The target is a DUF7793 domain-containing protein.

Target sequence: MQSYFENDFTQYMLVDNIVHIIYKKGVIIDLQASKRIVRDRLMFQEERAYPILCDIRQLRRVDKAARDYLALEGSLLVKALAFIIEPPVTDVMTRFYLMTNHPDIPTASFREISKALAFLSRFLSLGLGTILF

Starting minibinder sequence: SERDRYARRLDRFAEQLDDLIAEFREVVDDLDRRNDDREYRRLRRQFRILARDARVMIRASRRNIGSDDFFFYVLLVEMLIELLADLKRRLRRQ

Predicted structure:
Amino acid sequence: MQSYFENDFTQYMLVDNIVHIIYKKGVIIDLQASKRIVRDRLMFQEERAYPILCDIRQLRRVDKAARDYLALEGSLLVKALAFIIEPPVTDVMTRFYLMTNHPDIPTASFREISKALAFLSRFLSLGLGTILF
Amino acid sequence: SERDRYARRLDRFAEQLDDLIAEFREVVDDLDRRNDDREYRRLRRQFRILARDARVMIRASRRNIGSDDFFFYVLLVEMLIELLADLKRRLRRQ
């Protein structure tokens, strides 16, 4: 099974059945970038659902069309979502994602990777199979 | 400059936030008089939390005008304003 992939915008890693997505420093995420990011994630996951650790600590520039696309199309094959963020006002991306995403995906934000992994581990026991329906 | 455009956008967002809070208070004053339900109270609480977050982010943005963080903070403010506007519309439908 592939354990690593990257494109111009993000790195993908599969570690202990959790998919890690790391946004690269200096990237600008427009609509085309967001489509590439989602497409490459789905291909990396090989049609299997996983808990996702999403590291956005280096992310600075995202336009509105990309935000809307990621919030709508970015939920496919996601069992749970943990954001890694730094600033003291820490939950805005999480709240935006949840309010624009109709599937009820467990989502939380963390400063510490270990706490994010502990959160995500709760969803591993639900299986790694394809989400049906 | 691009920084100047973003600084002007941030100032407009700060004005929008003030307007949204004033409108929220009017809606809440009316709805509280009618003894509204649990969903109303949840939306009201969410609005107050997000409005406080928006104020914090506006202050953080102004402190960081000279850094690349500024652009990210203005993006977060924009997202919070959009959420607050949506919550206000949902409250008006209560």
């Amino acid at each position: 099974m592939q354990s690593y992939f990257e494109n111009d915008f993000t790195q993908y890693m599969l570690v202990d059945n959790i998919v890690h997505i790391i946004y690269k420093k200096g990237v600008i995420i427009d609509l085309q970038a967001s489509k590439r990011i989602v497409r490459d994630r789905l291909m990396f996951q090989e049609e299997r659902a996983y808990p996702i650790l999403c590291d956005i600590r280096q992310l600075r520039r995202v336009d509105k069309a990309a935000r809307d696309y990621l919030a709508l199309e970015g939920s496919l094959l996601v069992k749970a979502l943990a954001f890694i963020i730094e600033p003291p006002v820490t939950d805005v991306m999480t709240r935006f994602y949840l309010m624009t995403n109709h599937p009820d995906i467990p989502t939380a934000s963390f400063r510490e990777i270990s706490k994010a992994l502990a959160f995500l581990s709760r969803f591993l026991s639900l299986g790694l199979g394809t989400i049906l329906f | 400059s691009e920084r100047d455009r973003y600084a002007r956008r941030l100032d407009r967002f700060a004005e929008q936030l003030d307007d949204l809070i004033a409108e929220f208070r009017e809606v809440v004053d009316d709805l509280d008089r009618r003894n509204d339900d649990r969903e109303y109270r949840r939306l009201r609480r969410q609005f107050r939390i997000l409005a406080r977050d928006a104020r914090v982010m506006i202050r953080a943005s102004r402190r960081n005008i000279g850094s690349d963080d500024f652009f990210f903070y203005v993006l977060l403010v924009e997202m919070l304003i959009e959420l607050l506007a949506d919550l206000k519309r949902r409250l008006r439908r209560q």

All structures and binding effects here are model predictions, and experiments might show something different.

## Variant 1: L80F

With L80F, the binder is predicted to bind far worse than the starting design. Leu80, on the binder's helix 3, rests against target Val92. The phenylalanine variant cannot be placed reliably on the target, so its contacts are unknown, though the ring may simply be too bulky here. The starting design remains the current lead.

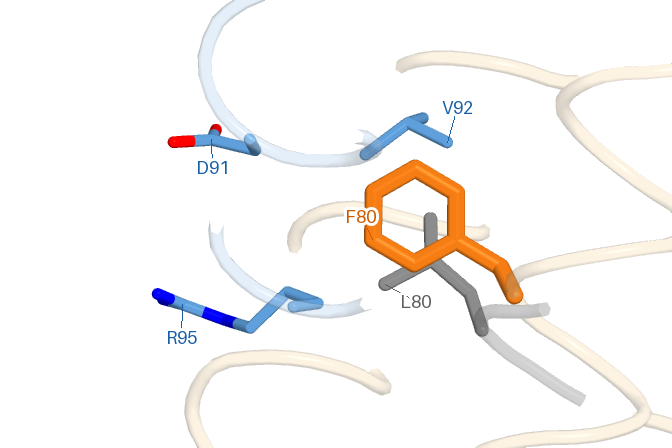
L80F beside target Asp91, Val92 and Arg95, with the old side chain in gray, the new one in orange and target residues in blue. Here and below, any dashes link polar atoms that lie close in one sampled model; some don't hold up in repeat predictions, and the text doesn't count them.

## Variant 2: M79I

M79I leaves predicted binding about the same. On helix 3, binder Met79 touches target Arg67, Met93 and Phe96. Isoleucine keeps Arg67 and Phe96 and trades Met93 for Val92, while binder Phe71 and Phe72 change partners and Asp69 loses its salt bridge to target Arg60. The two nonpolar side chains seem to serve about equally well, and the mutation is not kept.

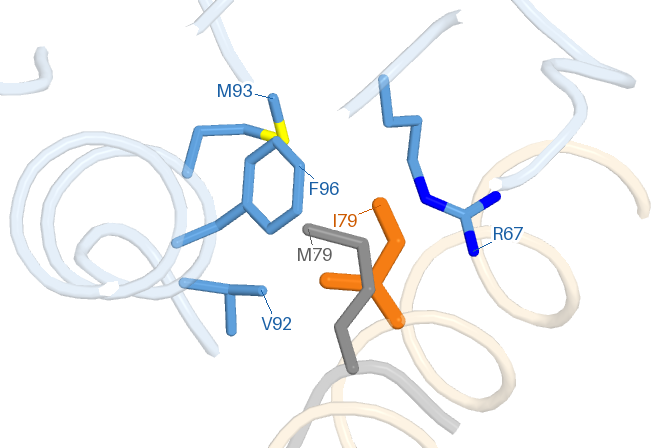
M79I with target Arg67, Val92, Met93 and Phe96.

## Variant 3: Q46N/L50A

The Q46N/L50A variant is predicted to bind better. Both mutations lie on helix 2. Binder Gln46 has no consistent partner, whereas Asn46 meets target Met99. Binder Leu50 lies against target Arg95, whereas Ala50 only grazes Met99.

Binder Ile49 also gains target Met99, and Asp53 gains target Val92. Shorter side chains may let the helix settle closer, but neither mutation can be credited alone. Both are carried into the current lead.

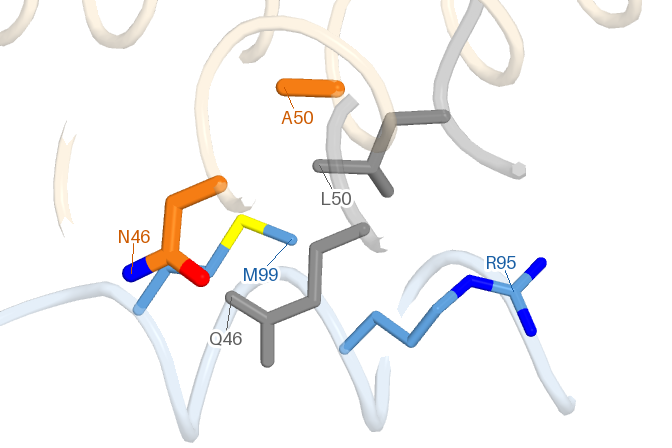
Q46N/L50A with target Arg95 and Met99.

## Variant 4: R52D

Predicted binding is essentially unchanged by R52D. Binder Arg52, on helix 2, holds its positive charge near target Arg95. Aspartate removes that pairing of like charges but finds no lasting contact of its own, and the outcome suggests that the repulsion costs little. The current lead keeps Arg52.

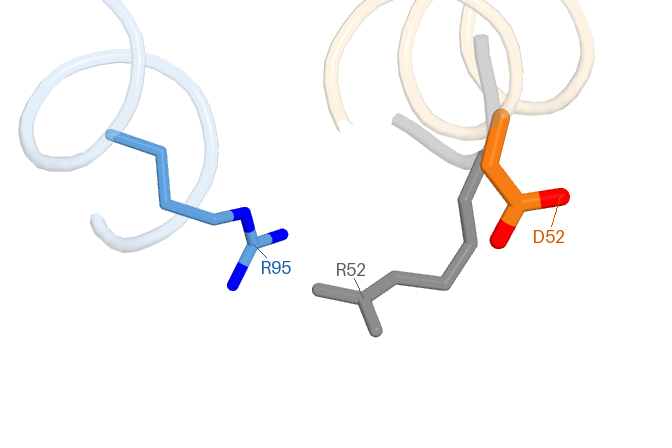
R52D with target Arg95.

## Variant 5: M79Q

M79Q yields a design that is predicted to bind better. Binder Met79 lies against target Arg67 and Phe96; glutamine stays against the ring and forms a hydrogen bond to the arginine. A polar tip probably suits this charged neighbor better than methionine or isoleucine does.

The binder also shifts on the target, which may contribute. Its Phe72 gains target Arg61 and its Leu80 gains Phe96, while its Phe72 and Leu76 leave target Val89. Gln79 joins the current lead.

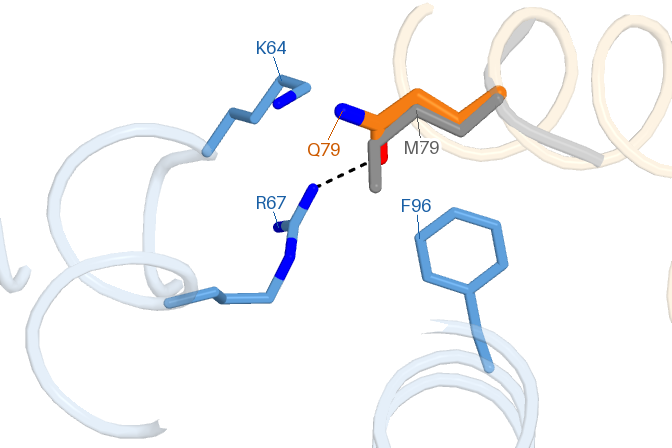
M79Q with target Lys64, Arg67 and Phe96, the old binder overlaid on the new pose.

## Variant 6: A60Y

With A60Y, the design is predicted to bind better. Binder Ala60, on helix 2, makes no regular contact with the target. Tyrosine reaches target Pro88 and Val89, and binder Leu80 picks up target Val92. The likely benefit is that the broad ring covers a nonpolar patch beyond the reach of a methyl group. This variant becomes the current lead.

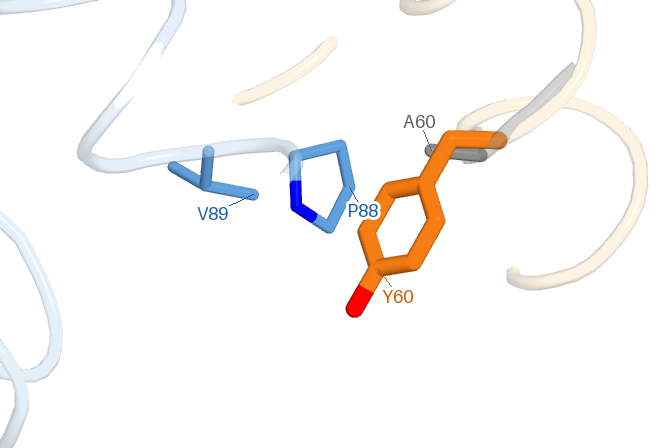
A60Y with target Pro88 and Val89.

## Variant 7: F72W

The F72W variant is predicted to bind about as well as the current lead. Binder Phe72, on helix 3, leans on target Arg61. Tryptophan preserves that contact and extends to target Val89 and Met93. The contacts do not explain why the extra coverage brings no gain, and Phe72 stays.

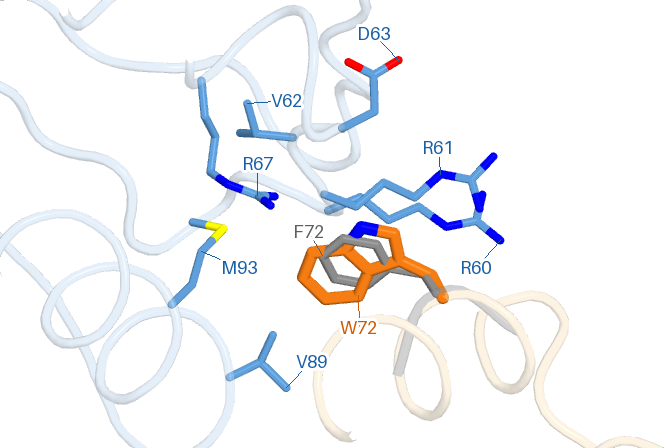
F72W with target Arg60, Arg61, Val62, Asp63, Arg67, Val89 and Met93.

## Variant 8: A50M/R52N

A50M/R52N makes no appreciable difference to predicted binding. Where binder Ala50 only brushes target Met99, methionine lies against both Arg95 and Met99, but binder Ile49 loses its own contact with Met99. Binder Arg52, again near target Arg95 in the current lead, gives way to an asparagine with no stable partner. Packing may be merely redistributed along helix 2. Neither mutation is kept.

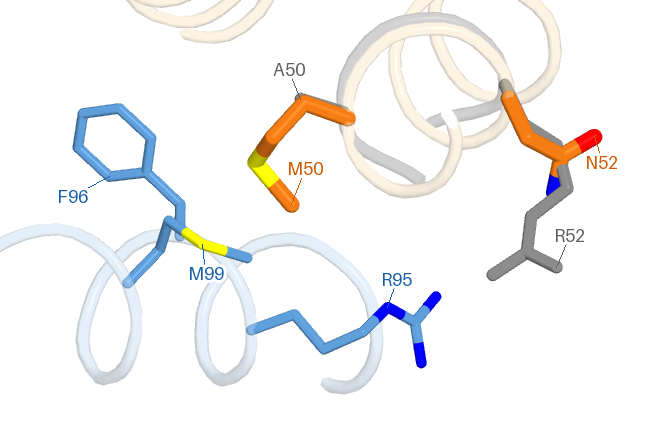
A50M/R52N with target Arg95, Phe96 and Met99.

## Variant 9: Q79D

Q79D gives a design that is predicted to bind far better. Binder Gln79 forms a hydrogen bond to target Arg67, whereas aspartate makes salt bridges to both Arg61 and Arg67 and still touches Phe96. Nearby on helix 3, Phe72 gains target Ile28, Leu75 gains target Arg61 and Leu76 gains target Val92.

Charge complementarity is the likeliest reason, and it fits the order at this position: the nonpolar residues are alike, the neutral amide ranks above them and the carboxylate ranks higher still. Asp79 enters the current lead.

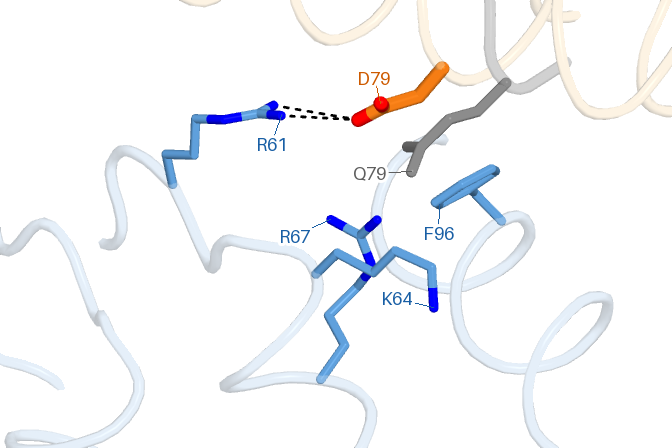
Q79D with target Arg61, Lys64, Arg67 and Phe96.

## Variant 10: L76F

The L76F variant is predicted to bind far worse. Binder Leu76, on helix 3, sits against target Val92 and Met93, and phenylalanine keeps both while adding Phe96. However, binder Met57 loses target Pro88, and Phe72 loses target Ile28 and Arg60, even as binder Asp69 adds contacts with Arg60 and Arg61. The larger ring may pry the surrounding surfaces apart, outweighing what it gains locally. Leu76 is retained.

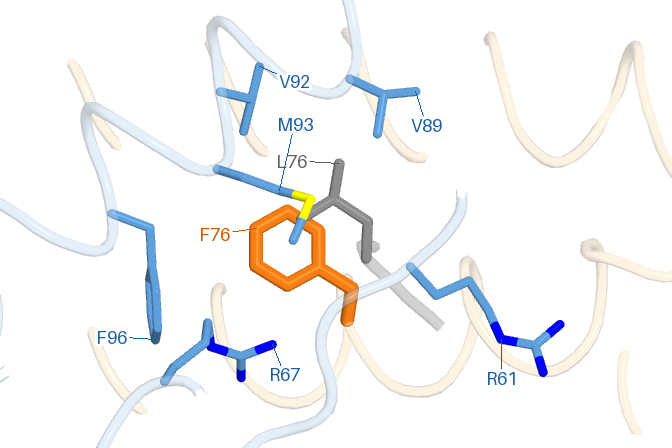
L76F with target Arg61, Arg67, Val89, Val92, Met93 and Phe96.

## Variant 11: D69E/D79I

With D69E/D79I, both on helix 3, the binder is predicted to bind worse. Its Asp69 forms a salt bridge to target Arg60, but the longer Glu69 lies against target Arg57 instead. Binder Ile79 touches target Arg67 and Phe96 yet cannot replace the aspartate's salt bridges to Arg61 and Arg67.

The binding position shifts, pairing binder Glu2 with target Arg60 and bringing binder Arg9 near the like-charged target Arg61. Given the earlier variants, losing the charge at position 79 probably matters, although the two effects are not separated here. The current lead stands.

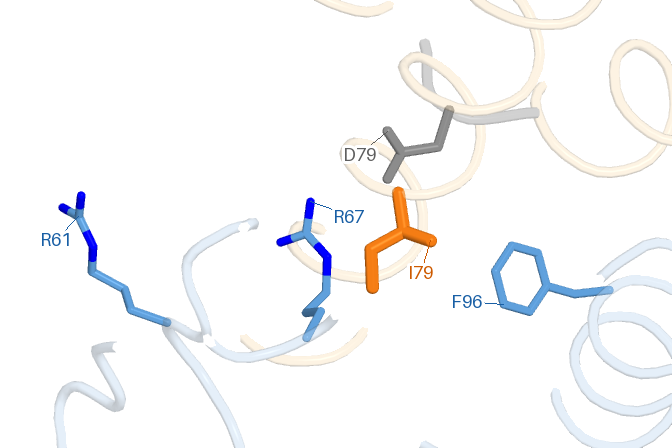
The D79I mutation with target Arg61, Arg67 and Phe96.

## Variant 12: N46E

Predicted binding holds level with N46E. Asparagine and glutamate at binder position 46 both touch target Met99, and the added negative charge forms no salt bridge. This spot on helix 2 appears to tolerate some variation in length and charge. The current lead retains Asn46.

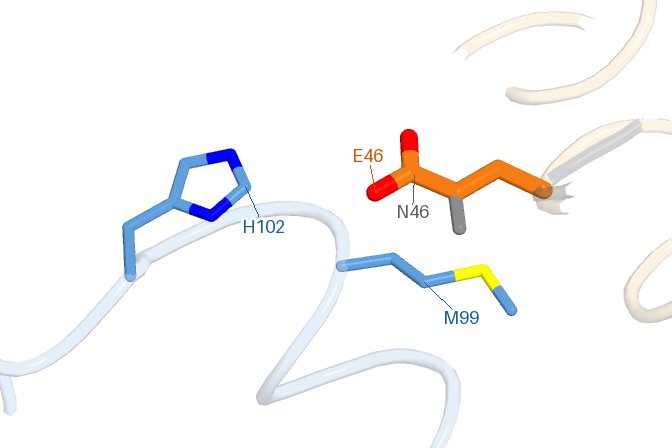
N46E with target Met99 and His102.

## Variant 13: R52F/D53T

The design carrying R52F/D53T is predicted to bind far worse. On helix 2, phenylalanine removes binder Arg52's charge from beside target Arg95 and makes no persistent contact. Binder Thr53 still touches target Val92 but lacks Asp53's salt bridge to Arg95. Binder Asn46, Met57 and Leu80 lose target Met99, Pro88 and Val92, respectively, while binder Ala50 gains Met99.

Because the other variants at position 52 are neutral, the lost salt bridge is the main suspect, though D53T is not tested alone. Both mutations are dropped.

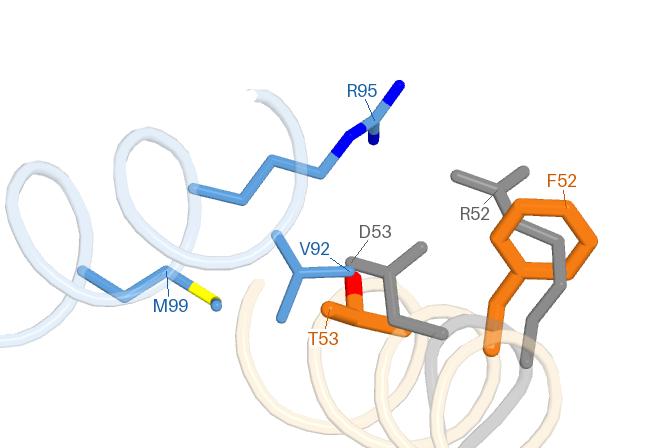
R52F/D53T with target Val92, Arg95 and Met99.

## Variant 14: L75E/L83M

L75E/L83M produces a variant that is predicted to bind worse. On helix 3, binder Leu75 rests on target Arg61, whereas glutamate finds no steady partner despite its complementary charge. Binder Met83 keeps leucine's contacts with target Phe96 and Met99 but misses Thr100.

Binder Asp79 also loses its salt bridge to target Arg61, and Phe72 leaves target Ile28 and Arg60. Leu75 may help hold Arg61 in place, but either mutation could be responsible. Neither is carried forward.

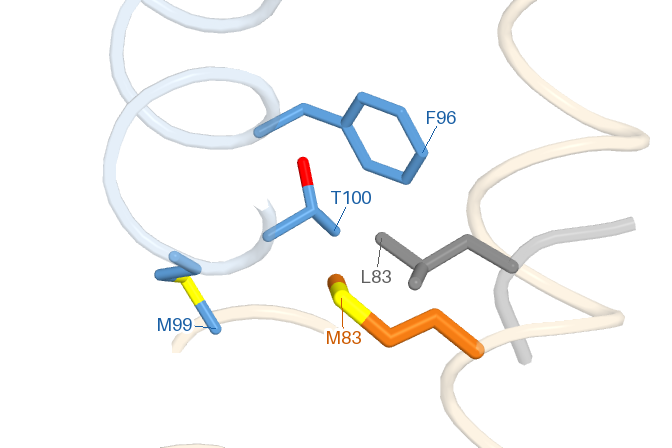
The L83M mutation with target Phe96, Met99 and Thr100.

## Variant 15: D69N

The D69N variant is predicted to bind worse. Binder Asp69's salt bridge to target Arg60 is replaced by hydrogen bonds from asparagine to the backbone of target Arg57 and Leu59. On helix 1, binder Glu2 gains salt bridges to target Arg60 and Arg61, and Tyr6 meets Arg61. Meanwhile, binder Met57 loses target Pro88, and Phe72 loses target Ile28 and Arg60.

Since glutamate also misses the Arg60 bridge in D69E/D79I, both charge and length may matter at position 69. Asp69 stays.

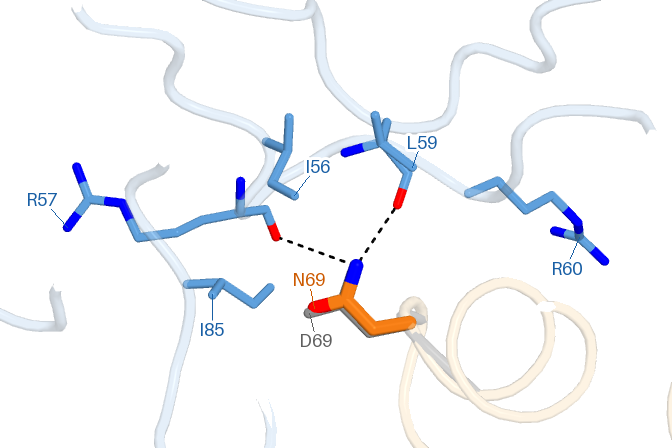
D69N with target Ile56, Arg57, Leu59, Arg60 and Ile85, the old binder overlaid on the new pose.

## Variant 16: V56L/L83W

With V56L/L83W, predicted binding is comparable to that of the current lead. On helix 2, binder Val56 just skims target Pro88, and leucine makes fuller contact. Binder Trp83 touches target Phe96, Met99 and Thr100, as Leu83 does. Binder Ile49 gains target Arg95, but Asn46 loses target Met99 and Leu80 loses target Val92, so gains and losses may cancel. The mutations are not adopted.

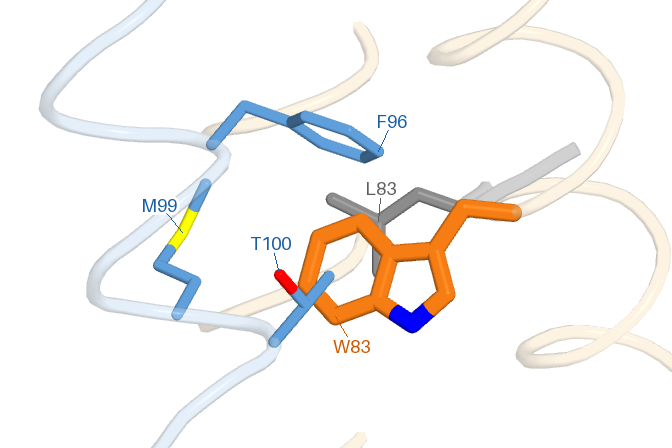
The L83W mutation with target Phe96, Met99 and Thr100.

## The best design and what the target favors

The best design overall is variant 9, which differs from the start by Q46N/L50A/A60Y/M79D. It is predicted to bind far better than the starting design, and its interface is modelled with confidence.

Final sequence: SERDRYARRLDRFAEQLDDLIAEFREVVDDLDRRNDDREYRRLRRNFRIAARDARVMIRYSRRNIGSDDFFFYVLLVEDLIELLADLKRRLRRQ

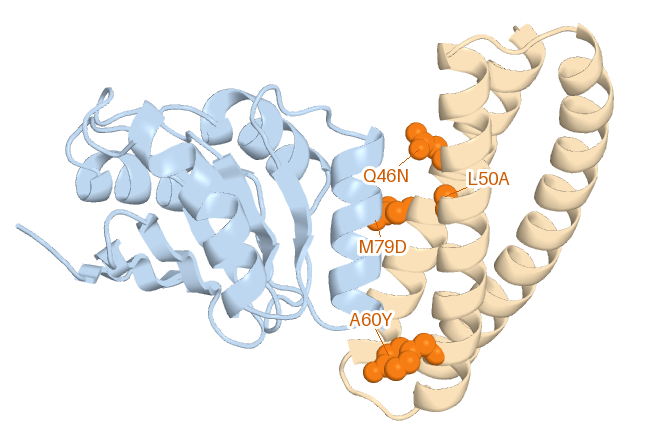
The whole final complex, with the target in pale blue, the binder in pale orange and side chains that differ from the start as orange spheres.

The predictions favor a binder whose helices 2 and 3 cover the target's nonpolar helical face and offer aspartates to the arginines around it. The clearest preference is at binder position 79, where aspartate bridges target Arg61 and Arg67. Binder Asp69 pairs with target Arg60, and binder Asp53 with target Arg95, although the evidence for Asp53 comes from a double mutation.

In the center, the predictions favor leucines at binder positions 76 and 80, against target Val92, Met93 and Phe96. Around them, binder Tyr60 and Met57 cover target Pro88 and Val89, while binder Leu75 and an aromatic residue at position 72 lie against target Arg61. A large nonpolar residue at binder position 83 covers target Phe96, Met99 and Thr100. Q46N/L50A is favored as a pair, though binder positions 46, 50 and 52 also accept other residues with little predicted effect.

The changes to avoid, on these predictions, are phenylalanine at binder position 76 or 80, replacement of the interface aspartates, and the L75E/L83M combination. Added bulk is favored at position 60, where it reaches target surface that alanine cannot, but brings no predicted gain at the well-packed positions where it is tried.